Shaping an antibody against a plant cysteine proteinase inhibitor

The target is a cysteine proteinase inhibitor from a flowering plant.

Target sequence: MAMIGGISQVEGSQNSATIDRLAHFAVDEHNKKENAVLEFVKVVNVKQQVVSGMLYYITLEAKDGEKNKVYETKVWVKPWLDFKEIQEFKLIGDAPYAAPS

The binder is an antibody Fv, with heavy (HC) and light (LC) variable domains, each numbered sequentially.

Starting design: VH: EVQLVESGGGLVQPGGSLRLSCAASGFTLSNYAMNWVRQAPGKGLEWVGEIFQISSKTTTHYAESVKGRFTISRDDSKNSLYLQMNSLKTEDTAVYYCARLNGGIEDFDDPDYNKGPWGQGTTVTVSS VL: DIVMTQTPLSLSVTPGQPASISCKSSQSLLYDDDINFLNWVLQKPGQSPQRLIYEVSNRASGVPDRFSGSGSGTDFTLKISRVEAEDVGVYYCMQLYGPYTFGQGTKLEIK

Computed backbone of the complex, before any changes:
């Protein structure tokens, strides 16, 4: 377990295929919007909020050049409309486990 | 100490309008996704709609049965939630509850997050 | 709207015995071949609804392990392995795939 404690593990499935695809989508949308070339690596953590649909709070790791960095993003999903949209995408810092292995 | 108190219910004719109010105390409404839920006589719960804030934008969504006729709003200075109901139909007859569904991120650590407050309800009767 | 159909609508159970509630949706709640948008909520007498199970099978914080959920697509089940007096109330399934809808509710009573 990479993190200590309770509810931060509630999703249990931060590597689920859907969460990975939403994280990929967020990186791709950020790259388009900012003319960036981030390369998605993995989901670090996810939280959710019940709204009409679902609002996902995703912490992800992506490569920026030779360095792995950690970002936070919000993705709003309305599956009955085939709608998804990022609400923000921000750099948190360097990855704590940025070792090549 | 966390409370929601609905008011404004009553008897109204089909096609009429009514505005429900929900006064919150003990928490700040704008920090949560807030909902209206109704319960027709002898029936279960029916979600009516919600209001929440995402980033800096206030967003509303509605059940199809009320879309275009009902409008949810809030007044943060009064810590109050409202439901404007227009073009009322007999099938809108119900007890209306305002409810907190513990929609904020910090609420996962809140010991009451699974016990979000509901008001006592206010009765709307649509009848000729 | 997605219609949620629960069976049975009423249960009367001797304490210590199991209970099972079925929930069927009028269309699949499976998003992206991975996540089913189905929750279970409990409304105890005189209380607000509380989240019991999210995403089919995950217990919300503080929910005893005697509660379990299963299913996929259109067919879902809530099970209580041993019913206790504190479990009385009305159980609703709730879909989050589209604009939210609840099942009709299943009232659980103690014999």

The site includes the target's strands and connecting loop from Lys47 to Tyr57, a second stretch from Lys74 to Trp80, and nearby residues such as Thr18, Arg21 and Gln87. All structures and binding outcomes here are computed, and none has been measured. Each candidate is compared with the baseline, the best design so far.

1. Problem: The starting design has no reliable placement on the target, so its contacts are unknown. Does HC G103Q with LC Y31V/Y100I strengthen, weaken or preserve binding? Solution: It weakens binding, by this estimate. The candidate cannot be placed reliably either, so no contacts explain the result.

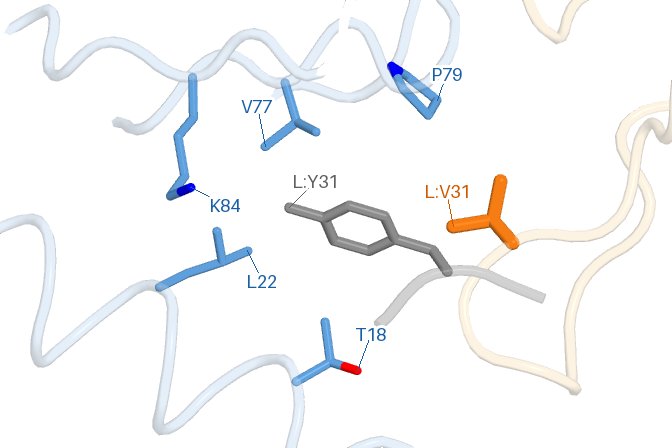
LC Y31V near target Val77 and Pro79, with the old side chain gray, the new one orange and target residues blue. Dashes in these pictures mark polar contacts in a single prediction; the description keeps to bonds found in a majority of the models.

2. Problem: HC Glu50 sits in CDR-H2, its contacts likewise unknown. Would the antibody bind better or worse after HC E50L? Solution: Better, by prediction, and this becomes the baseline. A credible pose emerges, with HC Leu50 against target Ser52. Leucine probably suits this uncharged loop because it avoids the cost of burying a charge.

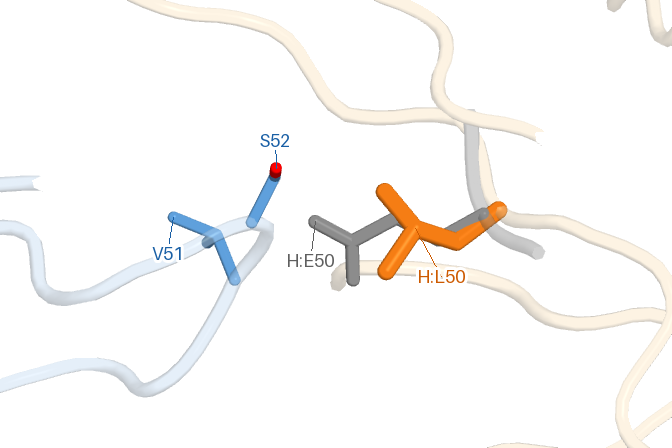
HC E50L beside target Val51 and Ser52.

3. Problem: HC Phe108, in CDR-H3, rests against target Lys47. Should HC F108L be avoided? Solution: Not necessarily; it is predicted to be neutral, and the baseline stays. Leucine meets the same lysine, suggesting that this contact needs no aromatic ring.

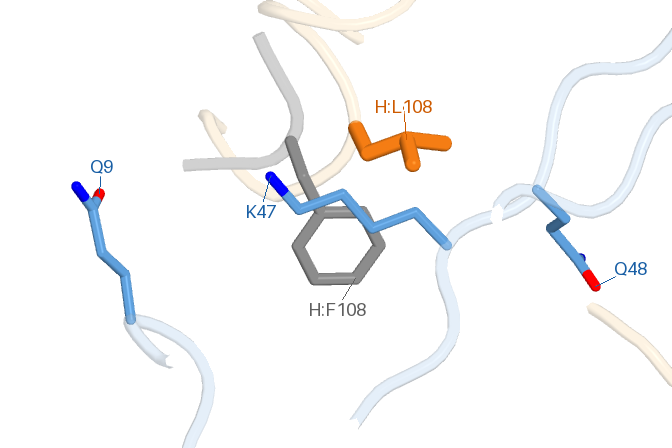
HC F108L beside target Lys47 and Gln48.

4. Problem: In CDR-L1, LC Tyr31 contacts target Val77 and Pro79, while LC Ile35 only grazes target Tyr56. Does LC Y31F/I35W make the antibody less effective at binding? Solution: No, more effective in the model, and both substitutions carry forward. LC Phe31 keeps its partners and adds target Tyr56, while LC Trp35 covers target Gln48, Val50 and Met54. The antibody shifts, and HC Phe108 leaves target Lys47. Broader nonpolar contact probably helps, though neither substitution can be credited alone.

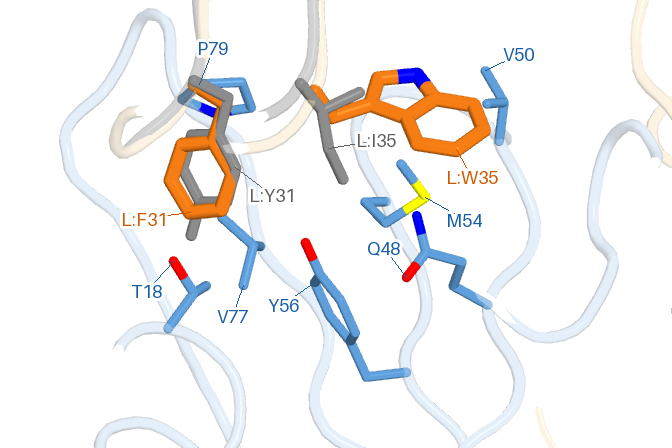
LC Y31F/I35W among target Gln48, Val50, Met54, Tyr56, Val77 and Pro79.

5. Problem: LC Tyr54, in the framework, makes no consistent target contact. Is LC Y54A an upgrade? Solution: No, more of a predicted sidegrade, and it is not kept. Alanine brushes target Ile4, which LC Trp35 and Asn58 now contact too. These additions near the target's N-terminus seem to bring little net benefit.

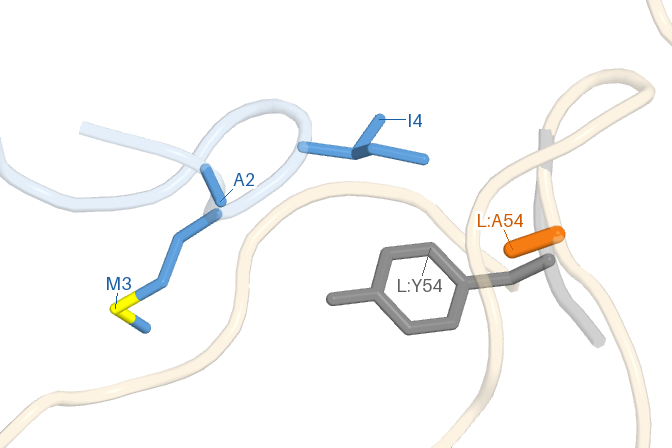
LC Y54A near target Ala2, Met3 and Ile4.

6. Problem: LC Tyr97, in CDR-L3, lies against target Pro79 and Trp80. Does LC Y97G enhance binding? Solution: No, it reduces predicted binding. Glycine loses the proline and scarcely reaches the tryptophan. Both target rings offer good surfaces for an aromatic partner, so removing the tyrosine probably sacrifices useful packing.

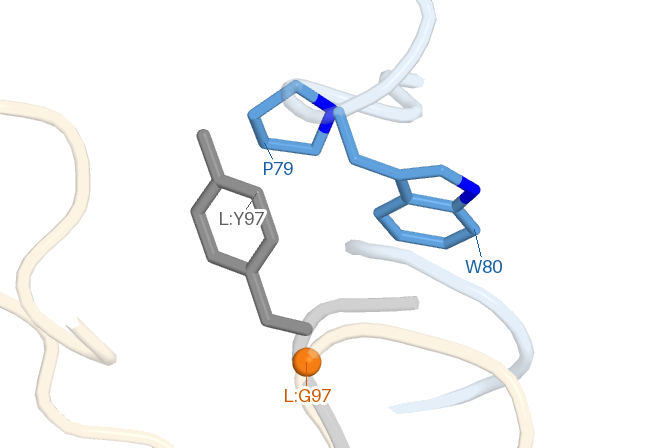
LC Y97G beside target Pro79 and Trp80.

7. Problem: LC Tyr100, also in CDR-L3, hydrogen-bonds to the backbone of target Val51. Does LC Y100P strengthen, weaken or preserve binding? Solution: It weakens binding greatly, by this estimate. Proline makes no lasting contact and the pose moves, parting HC Ile105 from target Lys47 and LC Leu96 from target Val50. The lost hydrogen bond is a likely cause, though proline may also distort the loop.

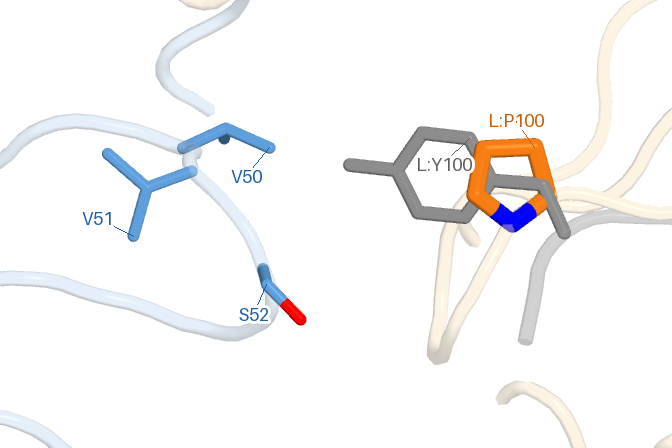
LC Y100P beside target Val50, Val51 and Ser52.

8. Problem: In CDR-H3, HC Leu101 has no regular target partner, and HC Gly103 skims target Gln49 and Val50. Would the antibody bind better or worse after HC L101F/G103W? Solution: Far worse, the model suggests. HC Phe101 finds no partner, and HC Trp103 only brushes target Gln48, Gln49 and Val50. In a shifted pose, LC Phe31 reaches target Thr18, and LC Asp34 hydrogen-bonds to target Ser16 and Thr18. However, HC Ile105 loses target Lys47 and LC Phe37 loses target Val50. The extra bulk may displace the antibody, with either substitution or both responsible.

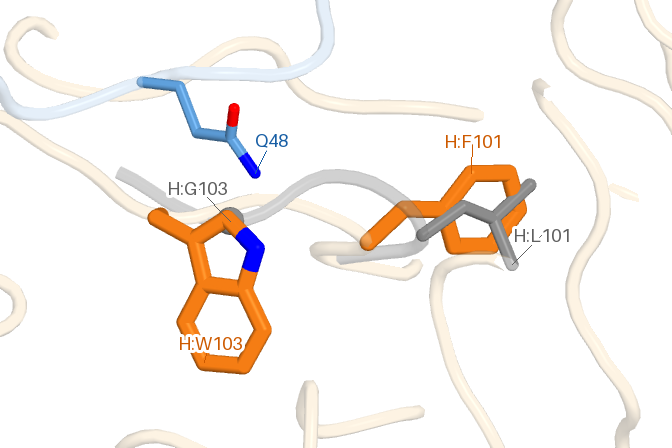
HC L101F/G103W near target Gln48, with the old binder overlaid on the new pose.

9. Problem: LC Gly98, in CDR-L3, just reaches target Trp80. Should LC G98Y be avoided? Solution: Not necessarily; predicted binding is similar, and the baseline stands. Tyrosine settles against that tryptophan and the pose adjusts. HC Asn102 hydrogen-bonds to the target's Val51 backbone, and the HC Gly103 backbone to target Gln49. Meanwhile, HC Ser55 loses its hydrogen bond to target Lys74, and LC Pro99 leaves target Trp80. Gains and losses plausibly cancel.

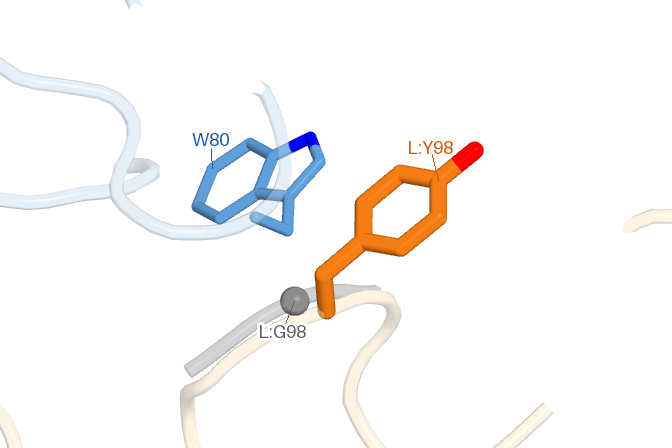
LC G98Y beside target Trp80.

10. Problem: LC Tyr97 contacts target Pro79 and Trp80, and LC Gly98 grazes the latter. Does LC Y97R/G98D make the antibody less effective at binding? Solution: Yes, less effective, as computed. Arginine retains only target Trp80, while aspartate meets target Ser52. The pose changes and LC Phe37 gains target Trp80, but HC Leu50 loses target Ser52, LC Phe31 loses target Val77, and LC Asp32 loses its salt bridge to target Arg21. Two new charges may fit poorly against these uncharged loops.

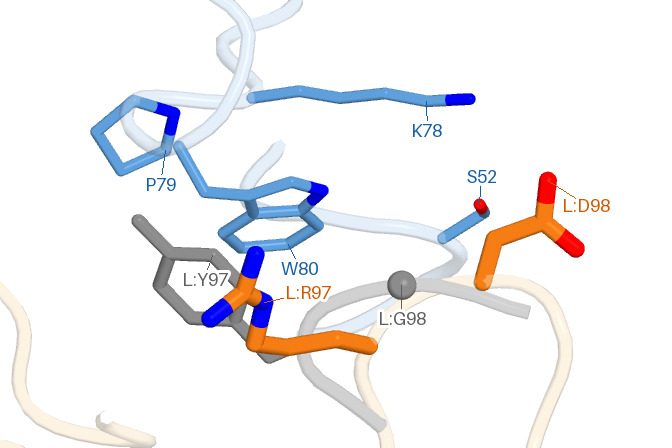
LC Y97R/G98D near target Ser52, Pro79 and Trp80.

11. Problem: HC Ile54, in CDR-H2, nestles against target Leu55, Trp76 and Gln87, while HC Tyr113, in CDR-H3, has no persistent contact. Is HC I54Y/Y113D an upgrade? Solution: No, a sidegrade by prediction, so neither is kept. HC Tyr54 holds the same partners and hydrogen-bonds to the target's Glu85 backbone, while HC Asp113 stays uninvolved. Losing the bond between HC Ser55 and target Lys74 may offset the gain.

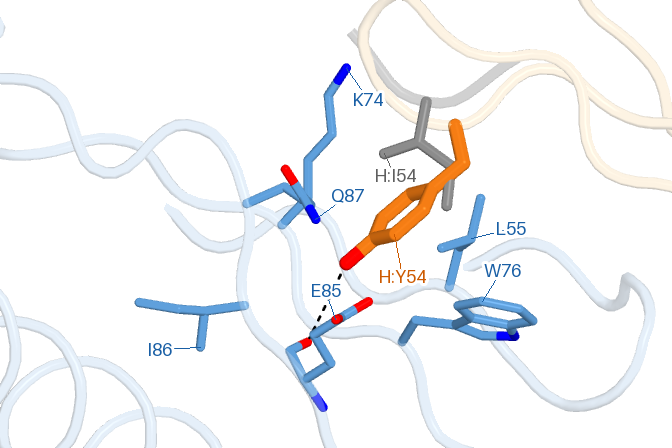
HC I54Y among target Leu55, Trp76, Glu85 and Gln87.

12. Problem: HC Ile54 touches target Leu55, Trp76 and Gln87, and LC Asp34, in CDR-L1, brushes target Thr18. Does HC I54V with LC D34T enhance binding? Solution: No, it reduces modelled binding. Valine no longer reaches target Trp76, and threonine has no stable contact. The antibody moves, separating HC Ser55 from target Lys74 and LC Pro99 from target Trp80. Valine may be too short, although the LC substitution could also matter.

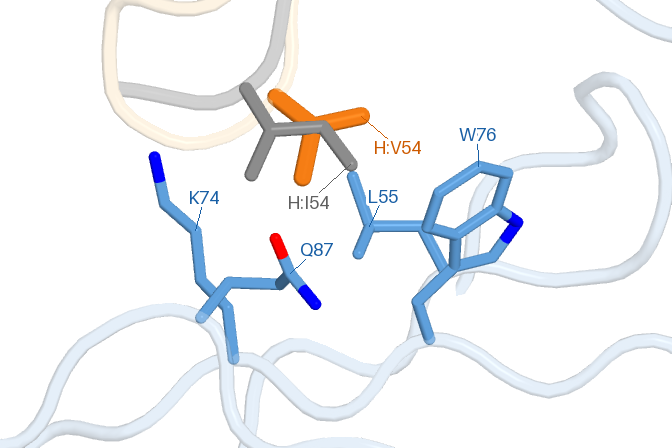
HC I54V near target Leu55, Trp76 and Gln87.

13. Problem: HC Ile54 has those same partners, while LC Leu38 (CDR-L1) and Ala60 (CDR-L2) have no regular ones. Does HC I54L with LC L38F/A60D strengthen, weaken or preserve binding? Solution: It strengthens binding, by this estimate, and all three join the baseline. HC Leu54 keeps isoleucine's contacts, and neither new LC residue engages the target. Elsewhere, HC Asp107 gains packing with target Lys47, and HC Phe108 with target Gln49. An indirect adjustment of CDR-H3 is plausible, but the contacts do not reveal which substitution helps.

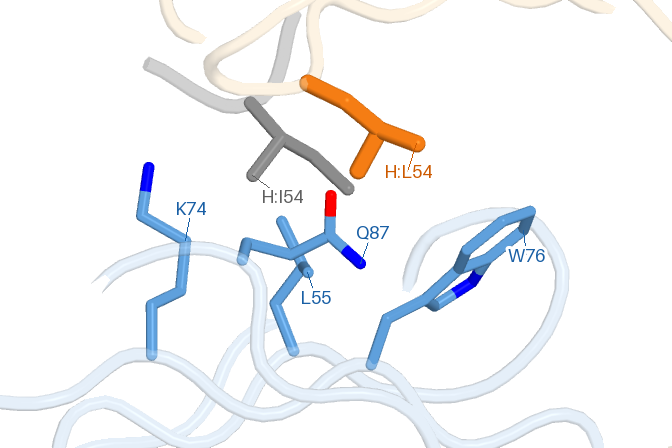
HC I54L near target Leu55, Trp76 and Gln87.

14. Problem: HC Phe52, in CDR-H2, spans target Val51, Ser52 and Trp76. Would the antibody bind better or worse after HC F52L? Solution: Worse, according to the prediction. Leucine keeps target Val51 and Trp76 but misses the serine. HC His61 also loses target Trp80, and LC Asp34 loses target Thr18. The broad ring probably fills this space more fully than leucine can.

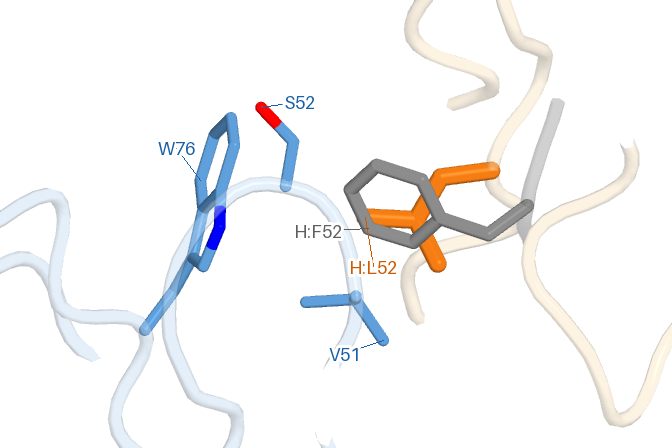
HC F52L beside target Val51, Ser52 and Trp76.

15. Problem: HC Ser55 (CDR-H2) lightly touches target Lys74, Gln87 and Glu88. HC Ile105 (CDR-H3) contacts target Lys47 and Tyr57, and LC Asp34 rests on target Thr18. Should HC S55M/I105L with LC D34E be avoided? Solution: Yes, predicted binding drops. Methionine lies against target Gln87 and Glu88, leucine keeps only target Tyr57, and glutamate trades target Thr18 for a hydrogen bond to target Ser16. The lost packing may outweigh the additions, though the three effects cannot be separated.

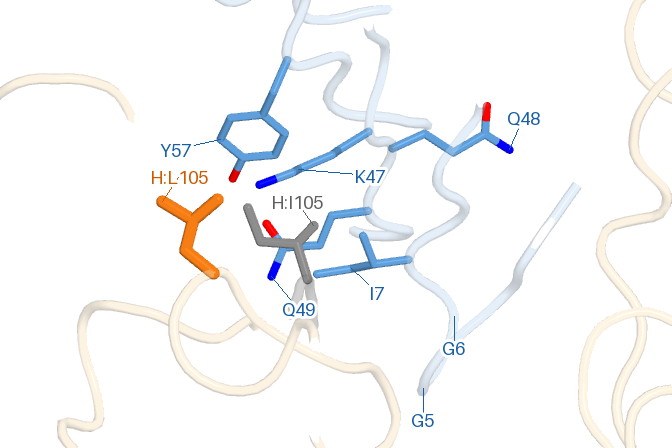
HC I105L near target Lys47, Gln49 and Tyr57.

The best design is candidate 13, which carries HC E50L/I54L and LC Y31F/I35W/L38F/A60D. It has a confidently modelled interface and is predicted to bind far better than the start.

Final design: VH: EVQLVESGGGLVQPGGSLRLSCAASGFTLSNYAMNWVRQAPGKGLEWVGLIFQLSSKTTTHYAESVKGRFTISRDDSKNSLYLQMNSLKTEDTAVYYCARLNGGIEDFDDPDYNKGPWGQGTTVTVSS VL: DIVMTQTPLSLSVTPGQPASISCKSSQSLLFDDDWNFFNWVLQKPGQSPQRLIYEVSNRDSGVPDRFSGSGSGTDFTLKISRVEAEDVGVYYCMQLYGPYTFGQGTKLEIK

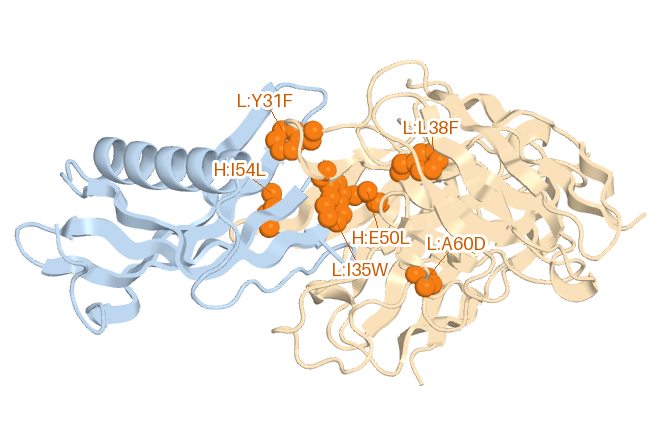
The final complex, with the target pale blue, the binder pale orange and side chains that differ from the start as orange spheres.

So what does this target want? The predictions favor nonpolar and aromatic side chains around its Val51 and Trp80 loops. Single substitutions give the clearest evidence: leucine over glutamate at HC 50, phenylalanine over leucine at HC 52, tyrosine at LC 97 for ring packing, and tyrosine at LC 100 for a hydrogen bond to the target's backbone.

Combined substitutions, less conclusively, favor LC Phe31 with Trp35, and a side chain at HC 54 large enough to reach target Trp76. At the edges, the favored design places HC Ile105 against target Lys47 and forms salt bridges from HC Asp107 to that lysine and from LC Asp32 to target Arg21.

The predictions argue against proline at LC 100, glycine at LC 97, paired charges at LC 97 and 98, and bulky rings at HC 101 and 103 together. New contacts tend to bring no predicted gain when they cost the packing around the target's two loops.